The target is the bacterial UPF0235 protein A2V86_14375.

Target sequence: MENIILKVYLQPRSSKNEIVGPYRDGIKVKVTAPPVDEKANEALIRFLSKELGIPPSQVEIIKGQRSREKTLSISGIKNLVDLPNSSKCLDFKGKIH

Starting nanobody, numbered sequentially along the chain: EVQLVESGGGVVQPGGSLRLSCAASGFTLSDYIMYWYRQAAGIERELIAYIFYNGRTDYVDSVKGRFTISRDNSENTMYLQMNSLRAEDTGLYYCAREDDNSSSIWYRIGEPDHWGQGTLVTVSS

This is the structural model for those sequences.
């Protein structure tokens, strides 16, 4: 079982989809979708799965379905260091110092 | 103080069933990823199942379809229903809590920071 837990702060109704960078105990992600939970959630999953190069089914919101503060499970990868455009905000251990 | 107390272990014949309990105190169980591990004599503890915050579960192939995690949030208790038990299921069964890695942006699951004492399951004819 290879699951990574990632904390995301989602900002809908943005001009573009973007991984902004570290924010509190997670990362901030912007999506263009409206702030309707289902649409914003779908946009987040689709965007991150594309950035990771994995199927959307491997990205799952496990906490915060109706919140801008979300916890995701990402399966089938060992770490997030290899992400395009995200390596500057994520490390293997995930520590913030 | 965080505590986990397993119970419900015992001796059962092959094909039998047992239900294990994990009573949690000092934290809200549904706020954490919770695990079941087992340990056969002389080998490392093995992660066999887990339950996410939202109630979704996953299992190793060797127990999939036979074991079921559930929880009762009003009693702050997690359960493991074990059906169709086999001799290779013999061992100590531990519940465990997700490592509270609040300084981490991301982490890999399966590194719990709190463990119960274990409850012994013996499957013998």
């Amino acid at each position: 079982m290879e699951n990574i837990i990632l904390k995301v702060y989602l900002q809908p109704r943005s001009s573009k989809n973007e991984i902004v960078g570290p924010y509190r105990d997670g990362i901030k992600v912007k999506v263009t979708a409206p702030p309707v939970d289902e649409k914003a959630n779908e946009a987040l999953i689709r965007f991150l799965s594309k950035e990771l190069g994995i199927p959307p089914s491997q990205v799952e919101i496990i906490k915060g379905q109706r919140s801008r503060e979300k916890t995701l499970s990402i399966s089938g990868i060992k770490n997030l260091v290899d992400l395009p455009n995200s390596s500057k905000c994520l490390d293997f251990k995930g520590k913030i110092h | 103080e965080v505590q986990l107390v397993e119970s419900g272990g015992g001796v059962v014949q092959p094909g039998g069933s047992l239900r294990l309990s994990c009573a949690a105190s000092g934290f809200t169980l549904s706020d954490y990823i919770m695990y079941w591990y087992r340990q056969a004599a002389g080998i490392e503890r093995e992660l066999i199942a887990y339950i996410f915050y939202n109630g979704r579960t996953d299992y190793v192939d060797s127990v999939k379809g036979r074991f079921t995690i559930s929880r009762d949030n009003s009693e702050n208790t997690m359960y493991l229903q074990m059906n169709s038990l086999r001799a290779e299921d013999t061992g100590l069964y531990y519940c465990a809590r997700e490592d509270d890695n609040s300084s981490s942006i991301w982490y890999r699951i399966g590194e719990p920071d709190h463990w119960g004492q274990g409850t012994l399951v013996t499957v013998s004819s």

All structures and binding outcomes here are computed, not measured.

What does S103D+W106K do to the starting nanobody, our baseline?

Prediction: The variant ranks far lower, with no reliable binding pose. In the baseline's CDR3, S103 makes a backbone hydrogen bond with target I96, and W106 packs against target I4, L6, N79 and L80. A charged lysine probably suits that largely hydrophobic patch poorly, though either mutation could be responsible.

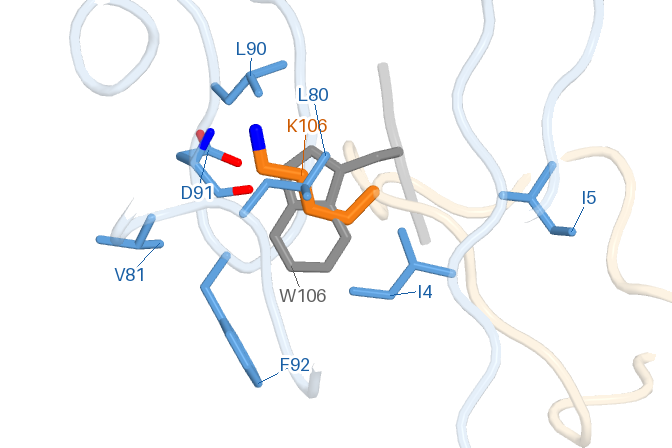
W106K is overlaid on the earlier pose near target I4, L80 and F92, with the old side chain gray, the new one orange and target residues blue. Throughout, dashed lines are the polar contacts of just the one model drawn; the description keeps to bonds found in a majority of the models.

How do two prolines in CDR3, I105P+I109P, fare?

Prediction: They rank far lower, and the complex becomes uncertain. Binder I105 and I109 form backbone hydrogen bonds with K7 and N3, respectively, along a target strand. Proline lacks an amide hydrogen and restricts the backbone, so it may disrupt this pairing.

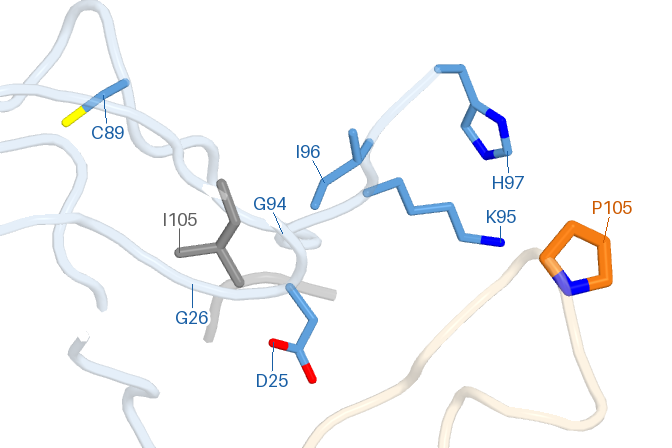
I105P is overlaid on the earlier pose near target D25, G26 and I96.

What about Y53S+N54S in CDR2?

Prediction: This pair is predicted to bind much more weakly. Binder Y53 lies against target I62, K63 and T71, while its neighbour N54 only grazes the target. Serine probably cannot cover the ring's footprint, although no dependable pose shows this.

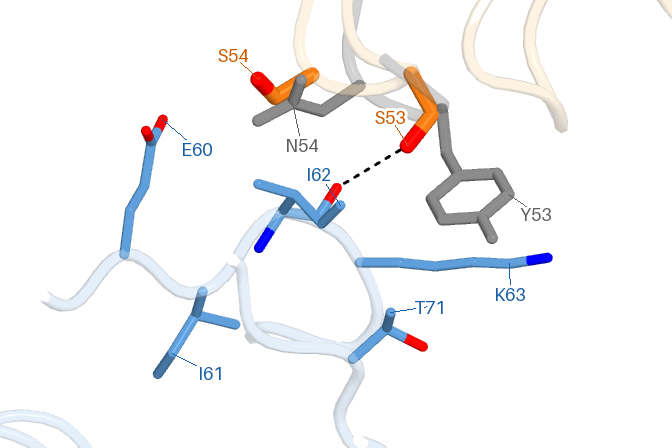
Y53S+N54S is shown with target E60, I62, K63 and T71.

Where does Y50M+W106Y rank?

Prediction: Far lower, with its placement unresolved. In CDR2, Y50 touches target M1 and hydrogen-bonds to target N3. Methionine lacks that hydroxyl, while tyrosine at binder position 106 offers the hydrophobic patch a smaller ring. Either loss could matter.

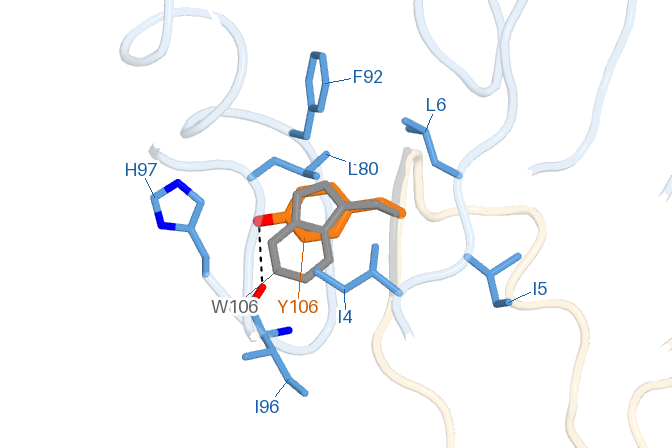
W106Y is shown among target I4, L6, L80 and F92.

What follows from S104G+R108Y in CDR3?

Prediction: The design ranks far lower and has no clear pose. Binder S104 only brushes the target, and binder R108 rests against target K78. These modest contacts do not explain so large a drop.

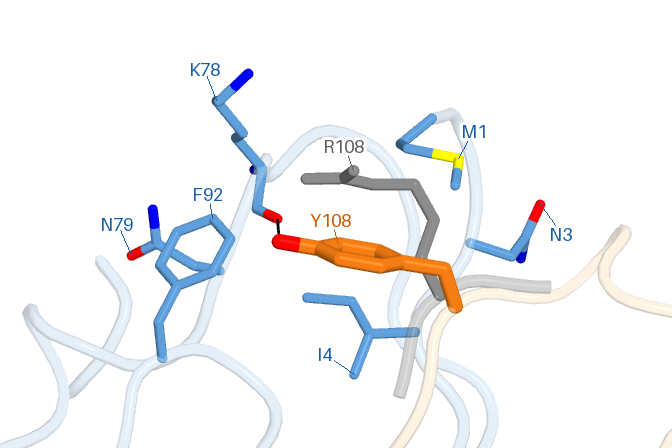
R108Y appears beside target N3, I4, K78 and N79.

How does I105L+I109H compare with the baseline?

Prediction: It is predicted to bind far more weakly. Binder I105 packs against target P22, G26 and I96, and binder I109 against target N3 and I5. Leucine changes the branching and histidine adds polarity; either may disturb the fit, but the new contacts are uncertain.

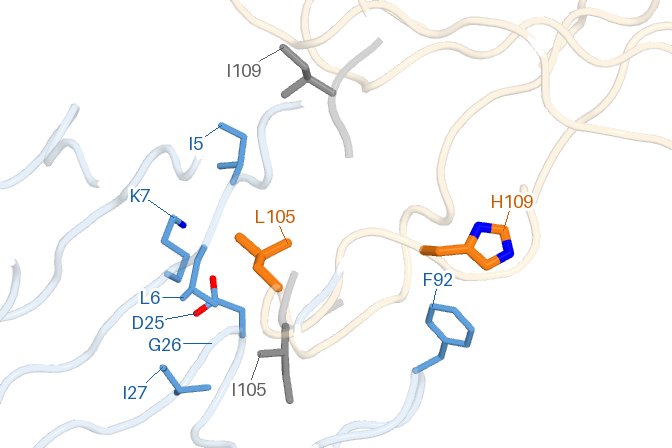
I105L+I109H is drawn with target I5, K7, G26 and I27.

What happens with Y50V+N101M?

Prediction: The pair ranks far lower, without a trustworthy pose. Valine probably cannot reproduce Y50's contact with target M1, and it has no hydroxyl for target N3. N101 in CDR3 hardly meets target K7, though its mutation may also contribute.

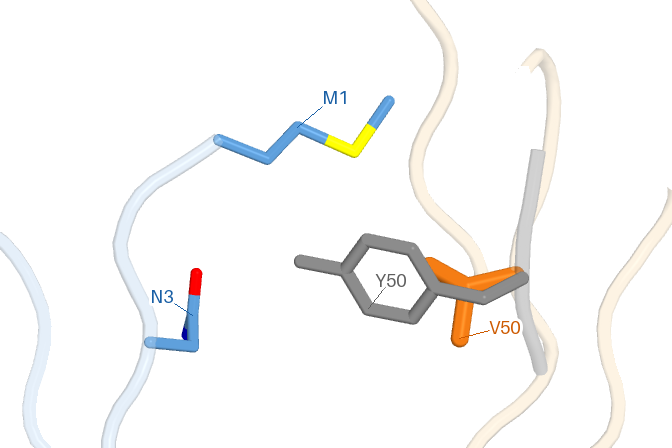
Y50V is overlaid on the earlier pose beside target M1 and N3.

And the neighbouring mutations W106Q+Y107I?

Prediction: They rank far lower, leaving the interface undefined. Binder Y107 packs against target I5 and shares a backbone hydrogen bond with it. Isoleucine could keep that bond in principle, so losing one or both aromatic rings is a plausible cause.

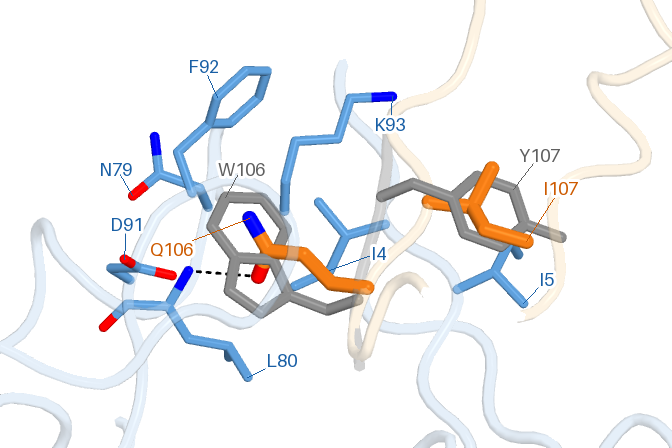
W106Q+Y107I is shown near target I4, I5, N79 and L80.

What does Y107L+R108M bring?

Prediction: This variant is predicted to bind much more weakly. The original side chains meet target I5 and K78, respectively. Both replacements are hydrophobic, yet no reliable pose emerges, suggesting that greasiness alone is not enough along this stretch.

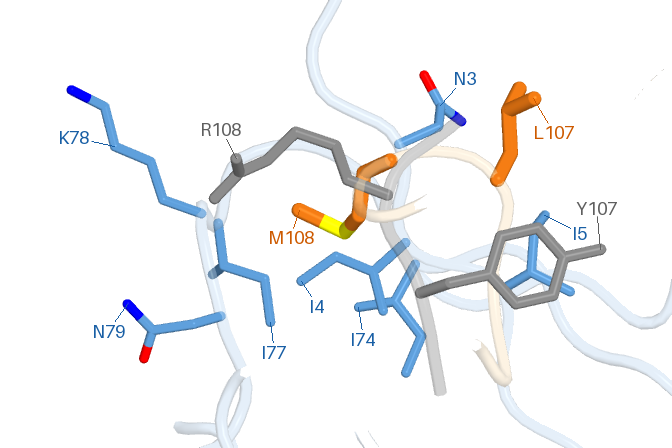
Y107L+R108M is overlaid on the earlier pose near target I4, I5 and K78.

How does CDR2 respond to Y50Q+N54K?

Prediction: The design ranks far lower, with uncertain geometry. Glutamine can hydrogen-bond but has no ring to lay against target M1, and lysine adds charge near target E60 and I62. Each round replacing Y50 includes another mutation, so the ring's importance remains an inference.

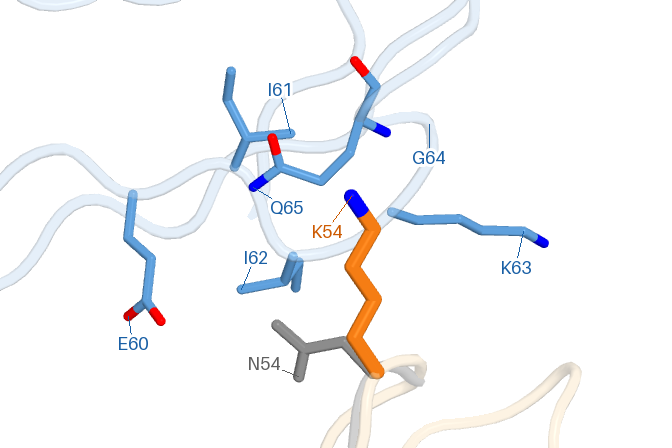
N54K is overlaid on the earlier pose along target E60 through Q65.

What is the effect of D58F+N101W?

Prediction: It ranks far lower and cannot be placed reliably. Binder D58 and N101 sit at the rim, just reaching target M1 and K7, respectively. Large rings might crowd these edges, but such light contacts leave the cause open.

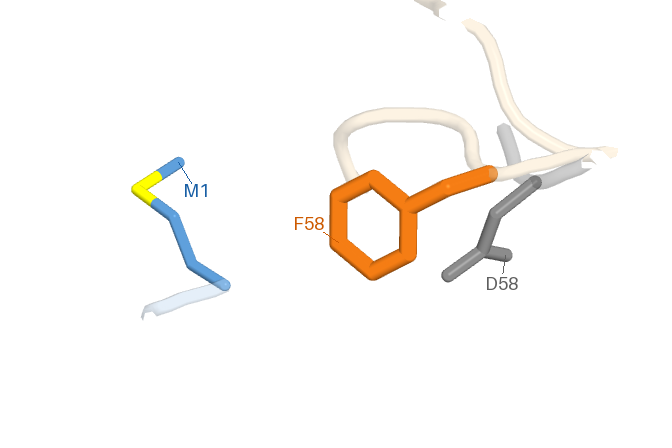
D58F is shown beside target M1.

Where does N54H+I105N land?

Prediction: It ranks far lower, with no settled pose. Asparagine puts a polar amide where isoleucine meets target P22, G26 and I96, probably sacrificing nonpolar packing. The histidine's share in CDR2 cannot be separated out.

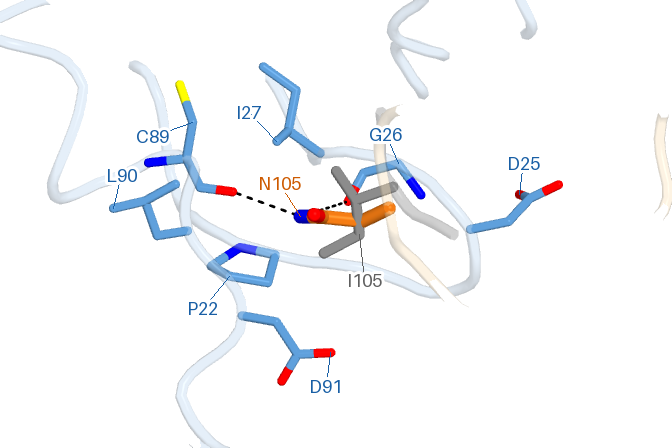
I105N appears with target P22, G26, I27 and L90.

What do we get from F52M+S103G?

Prediction: This design ranks higher and becomes the baseline. In CDR2, F52 touches target I62 and S73, whereas M52 lies against target N3 and I5. Binder G103 loses serine's backbone bond to target I96 and only skims that region. Glycine may let CDR3 settle differently, but neither mutation can be credited alone.

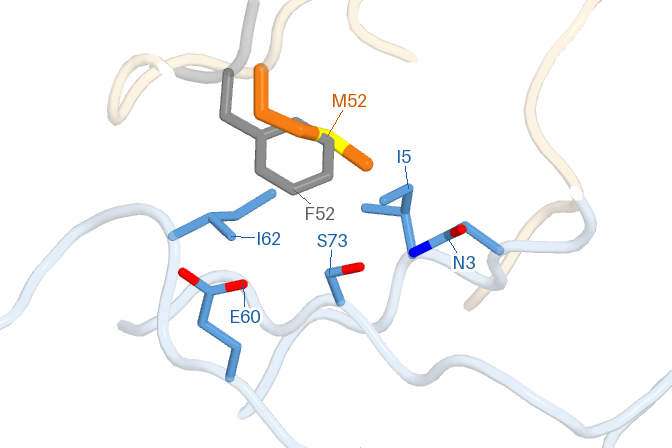
F52M is shown among target N3, I5, I62 and S73.

On this baseline, how does D58I+I105Y perform?

Prediction: It is predicted to bind far more weakly, and its pose is unclear. In the baseline, binder D58 now packs against target M1, and binder I105 against target P22 and G26. Tyrosine's shape or hydroxyl may fit poorly, or the cost may come from isoleucine at 58.

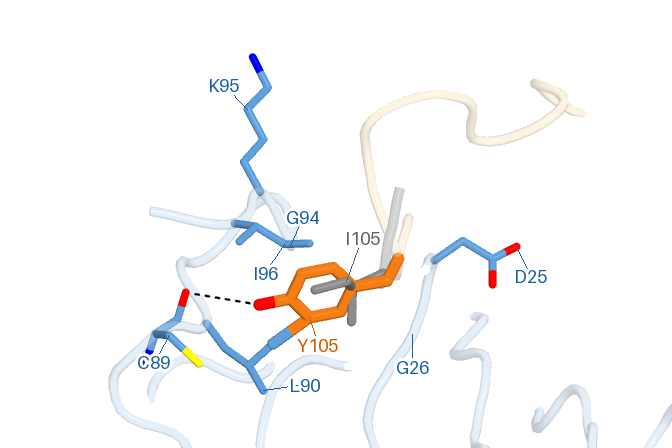
I105Y is drawn near target G26, L90, G94 and I96.

What about Y59V+I105W?

Prediction: The variant is predicted to bind more tightly, and both mutations carry forward. Where isoleucine meets only target P22 and G26, W105 reaches target L6, G26, I27, L80, L83, L90 and G94, and makes a backbone hydrogen bond with target K7. Elsewhere, binder Y50 gains packing against target N3, and binder W106 loses it against target K93. Binder position 59 scarcely touches target M1 before or after. Tryptophan filling a hydrophobic pocket is therefore the likelier explanation, though it is not tested alone.

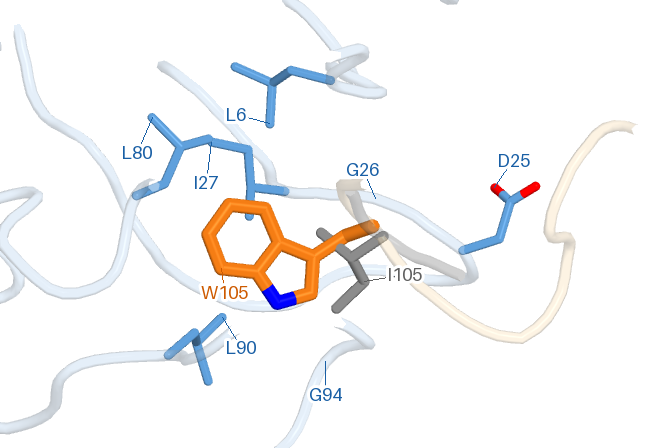
I105W is shown among target L6, G26, I27, L80 and L90.

How does M52F+R108P change things?

Prediction: It ranks far higher and becomes the baseline. The restored F52 keeps methionine's current contacts with target N3 and I62, and trades target I5 for S73. Binder P108 gives up arginine's hydrogen bond to the target K78 backbone and makes little contact. Binder W105 gains target F92, while binder Y50 loses its packing against target N3. Proline may hold CDR3 in a shape suited to strand pairing, but its contribution cannot be separated from phenylalanine's.

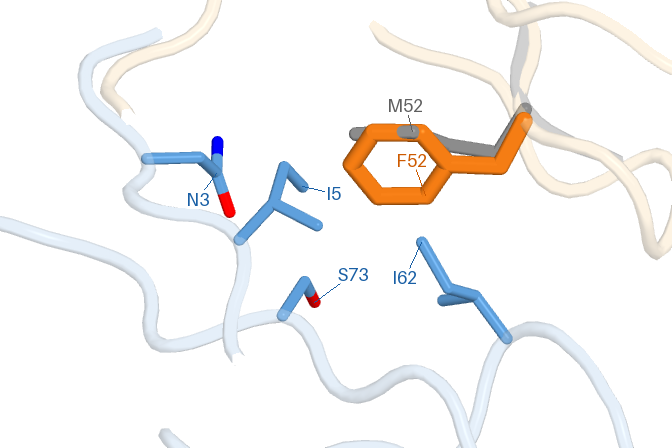
M52F is shown with target N3, I5, I62 and S73.

What comes of N54Y+W105D?

Prediction: The pair ranks far lower, with no dependable pose. Binder N54 now hydrogen-bonds to target E60 and pairs backbones with target I62, an arrangement tyrosine could upset. Aspartate at 105 would place a small, charged group among target L6, I27, L80 and F92, probably a poor substitute for tryptophan.

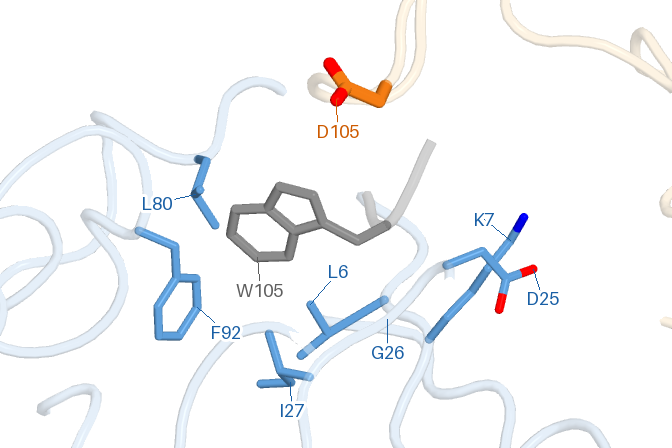
W105D is overlaid on the earlier pose among target L6, I27, L80 and F92.

How does R56D+S104D fare?

Prediction: It is predicted to bind much more weakly. Binder R56 forms a salt bridge with target E60, and binder S104 hydrogen-bonds through its backbone to target K7. Aspartate at 56 could turn attraction into repulsion, though the new pose is uncertain and S104D may also matter.

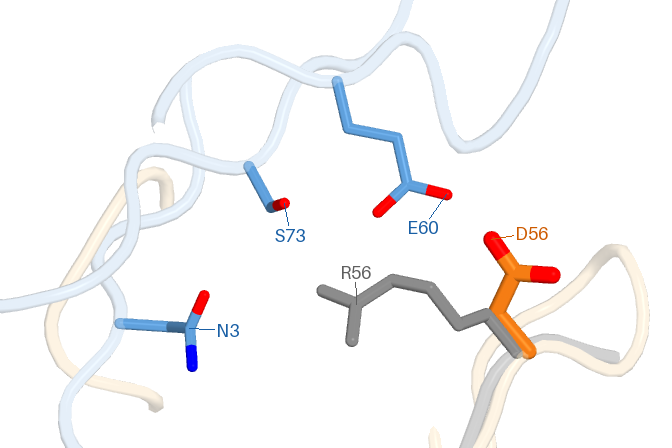
R56D appears near target N3, E60 and S73.

Where does D58S+I109Y stand?

Prediction: It ranks far lower, and its contacts are unresolved. Serine shortens the side chain resting on target M1. Tyrosine adds bulk where I109 fits against target N3 and I5, possibly straining the backbone bond to N3.

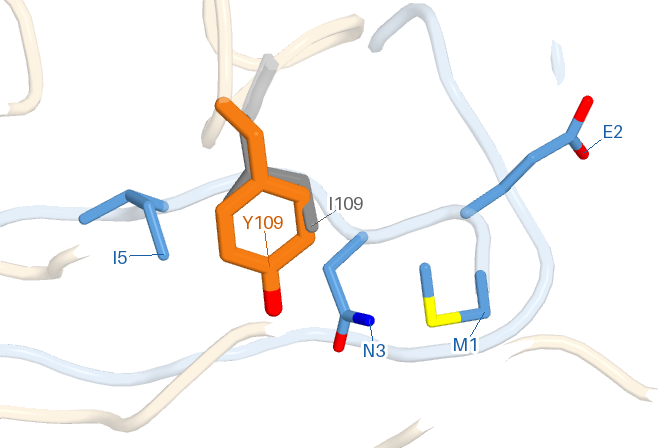
I109Y is overlaid on the earlier pose beside target M1, N3 and I5.

The best design overall comes from the M52F+R108P round and ranks far higher than the start. It carries Y59V+S103G+I105W+R108P, with position 52 back to phenylalanine, and its interface is modelled with confidence.

Its sequence: EVQLVESGGGVVQPGGSLRLSCAASGFTLSDYIMYWYRQAAGIERELIAYIFYNGRTDVVDSVKGRFTISRDNSENTMYLQMNSLRAEDTGLYYCAREDDNSGSWWYPIGEPDHWGQGTLVTVSS

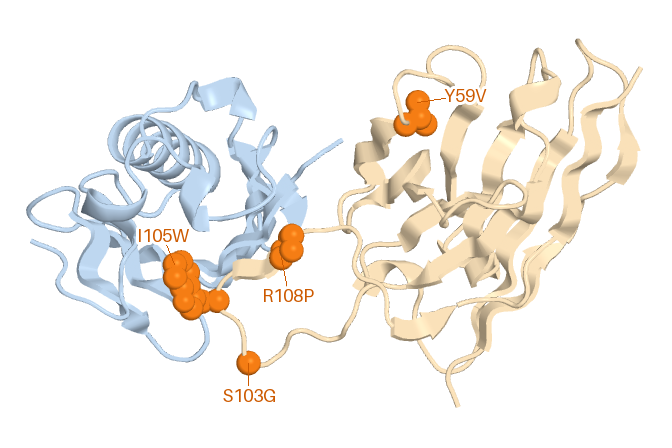
The final complex shows the target in pale blue and the binder in pale orange, with side chains that differ from the start as orange spheres.

So what does this target want from a binder? The predictions favor a CDR3 whose backbone at 105, 107 and 109 pairs with target K7, I5 and N3. They favor tryptophans at 105 and 106 to cover target I4, L6, I27, L80 and F92, with binder Y107 and I109 against target I5. Glycine at 103 and proline at 108 are accommodated, perhaps for the loop shape they allow.

In CDR2, the predictions favor aromatic Y50 against target M1 and N3, aromatic F52 and Y53 around target I62, and polar N54 and positive R56 facing target E60. Binder I33 and L47 add hydrophobic contacts with target I5 and M1, respectively.

They disfavor small polar or charged residues at 105 and 106, proline at 105 or 109, rings at 109, a negative charge at 56, and removing the rings at 50, 53 and 107. Because every round changes two residues, each of these preferences is an inference from pairs.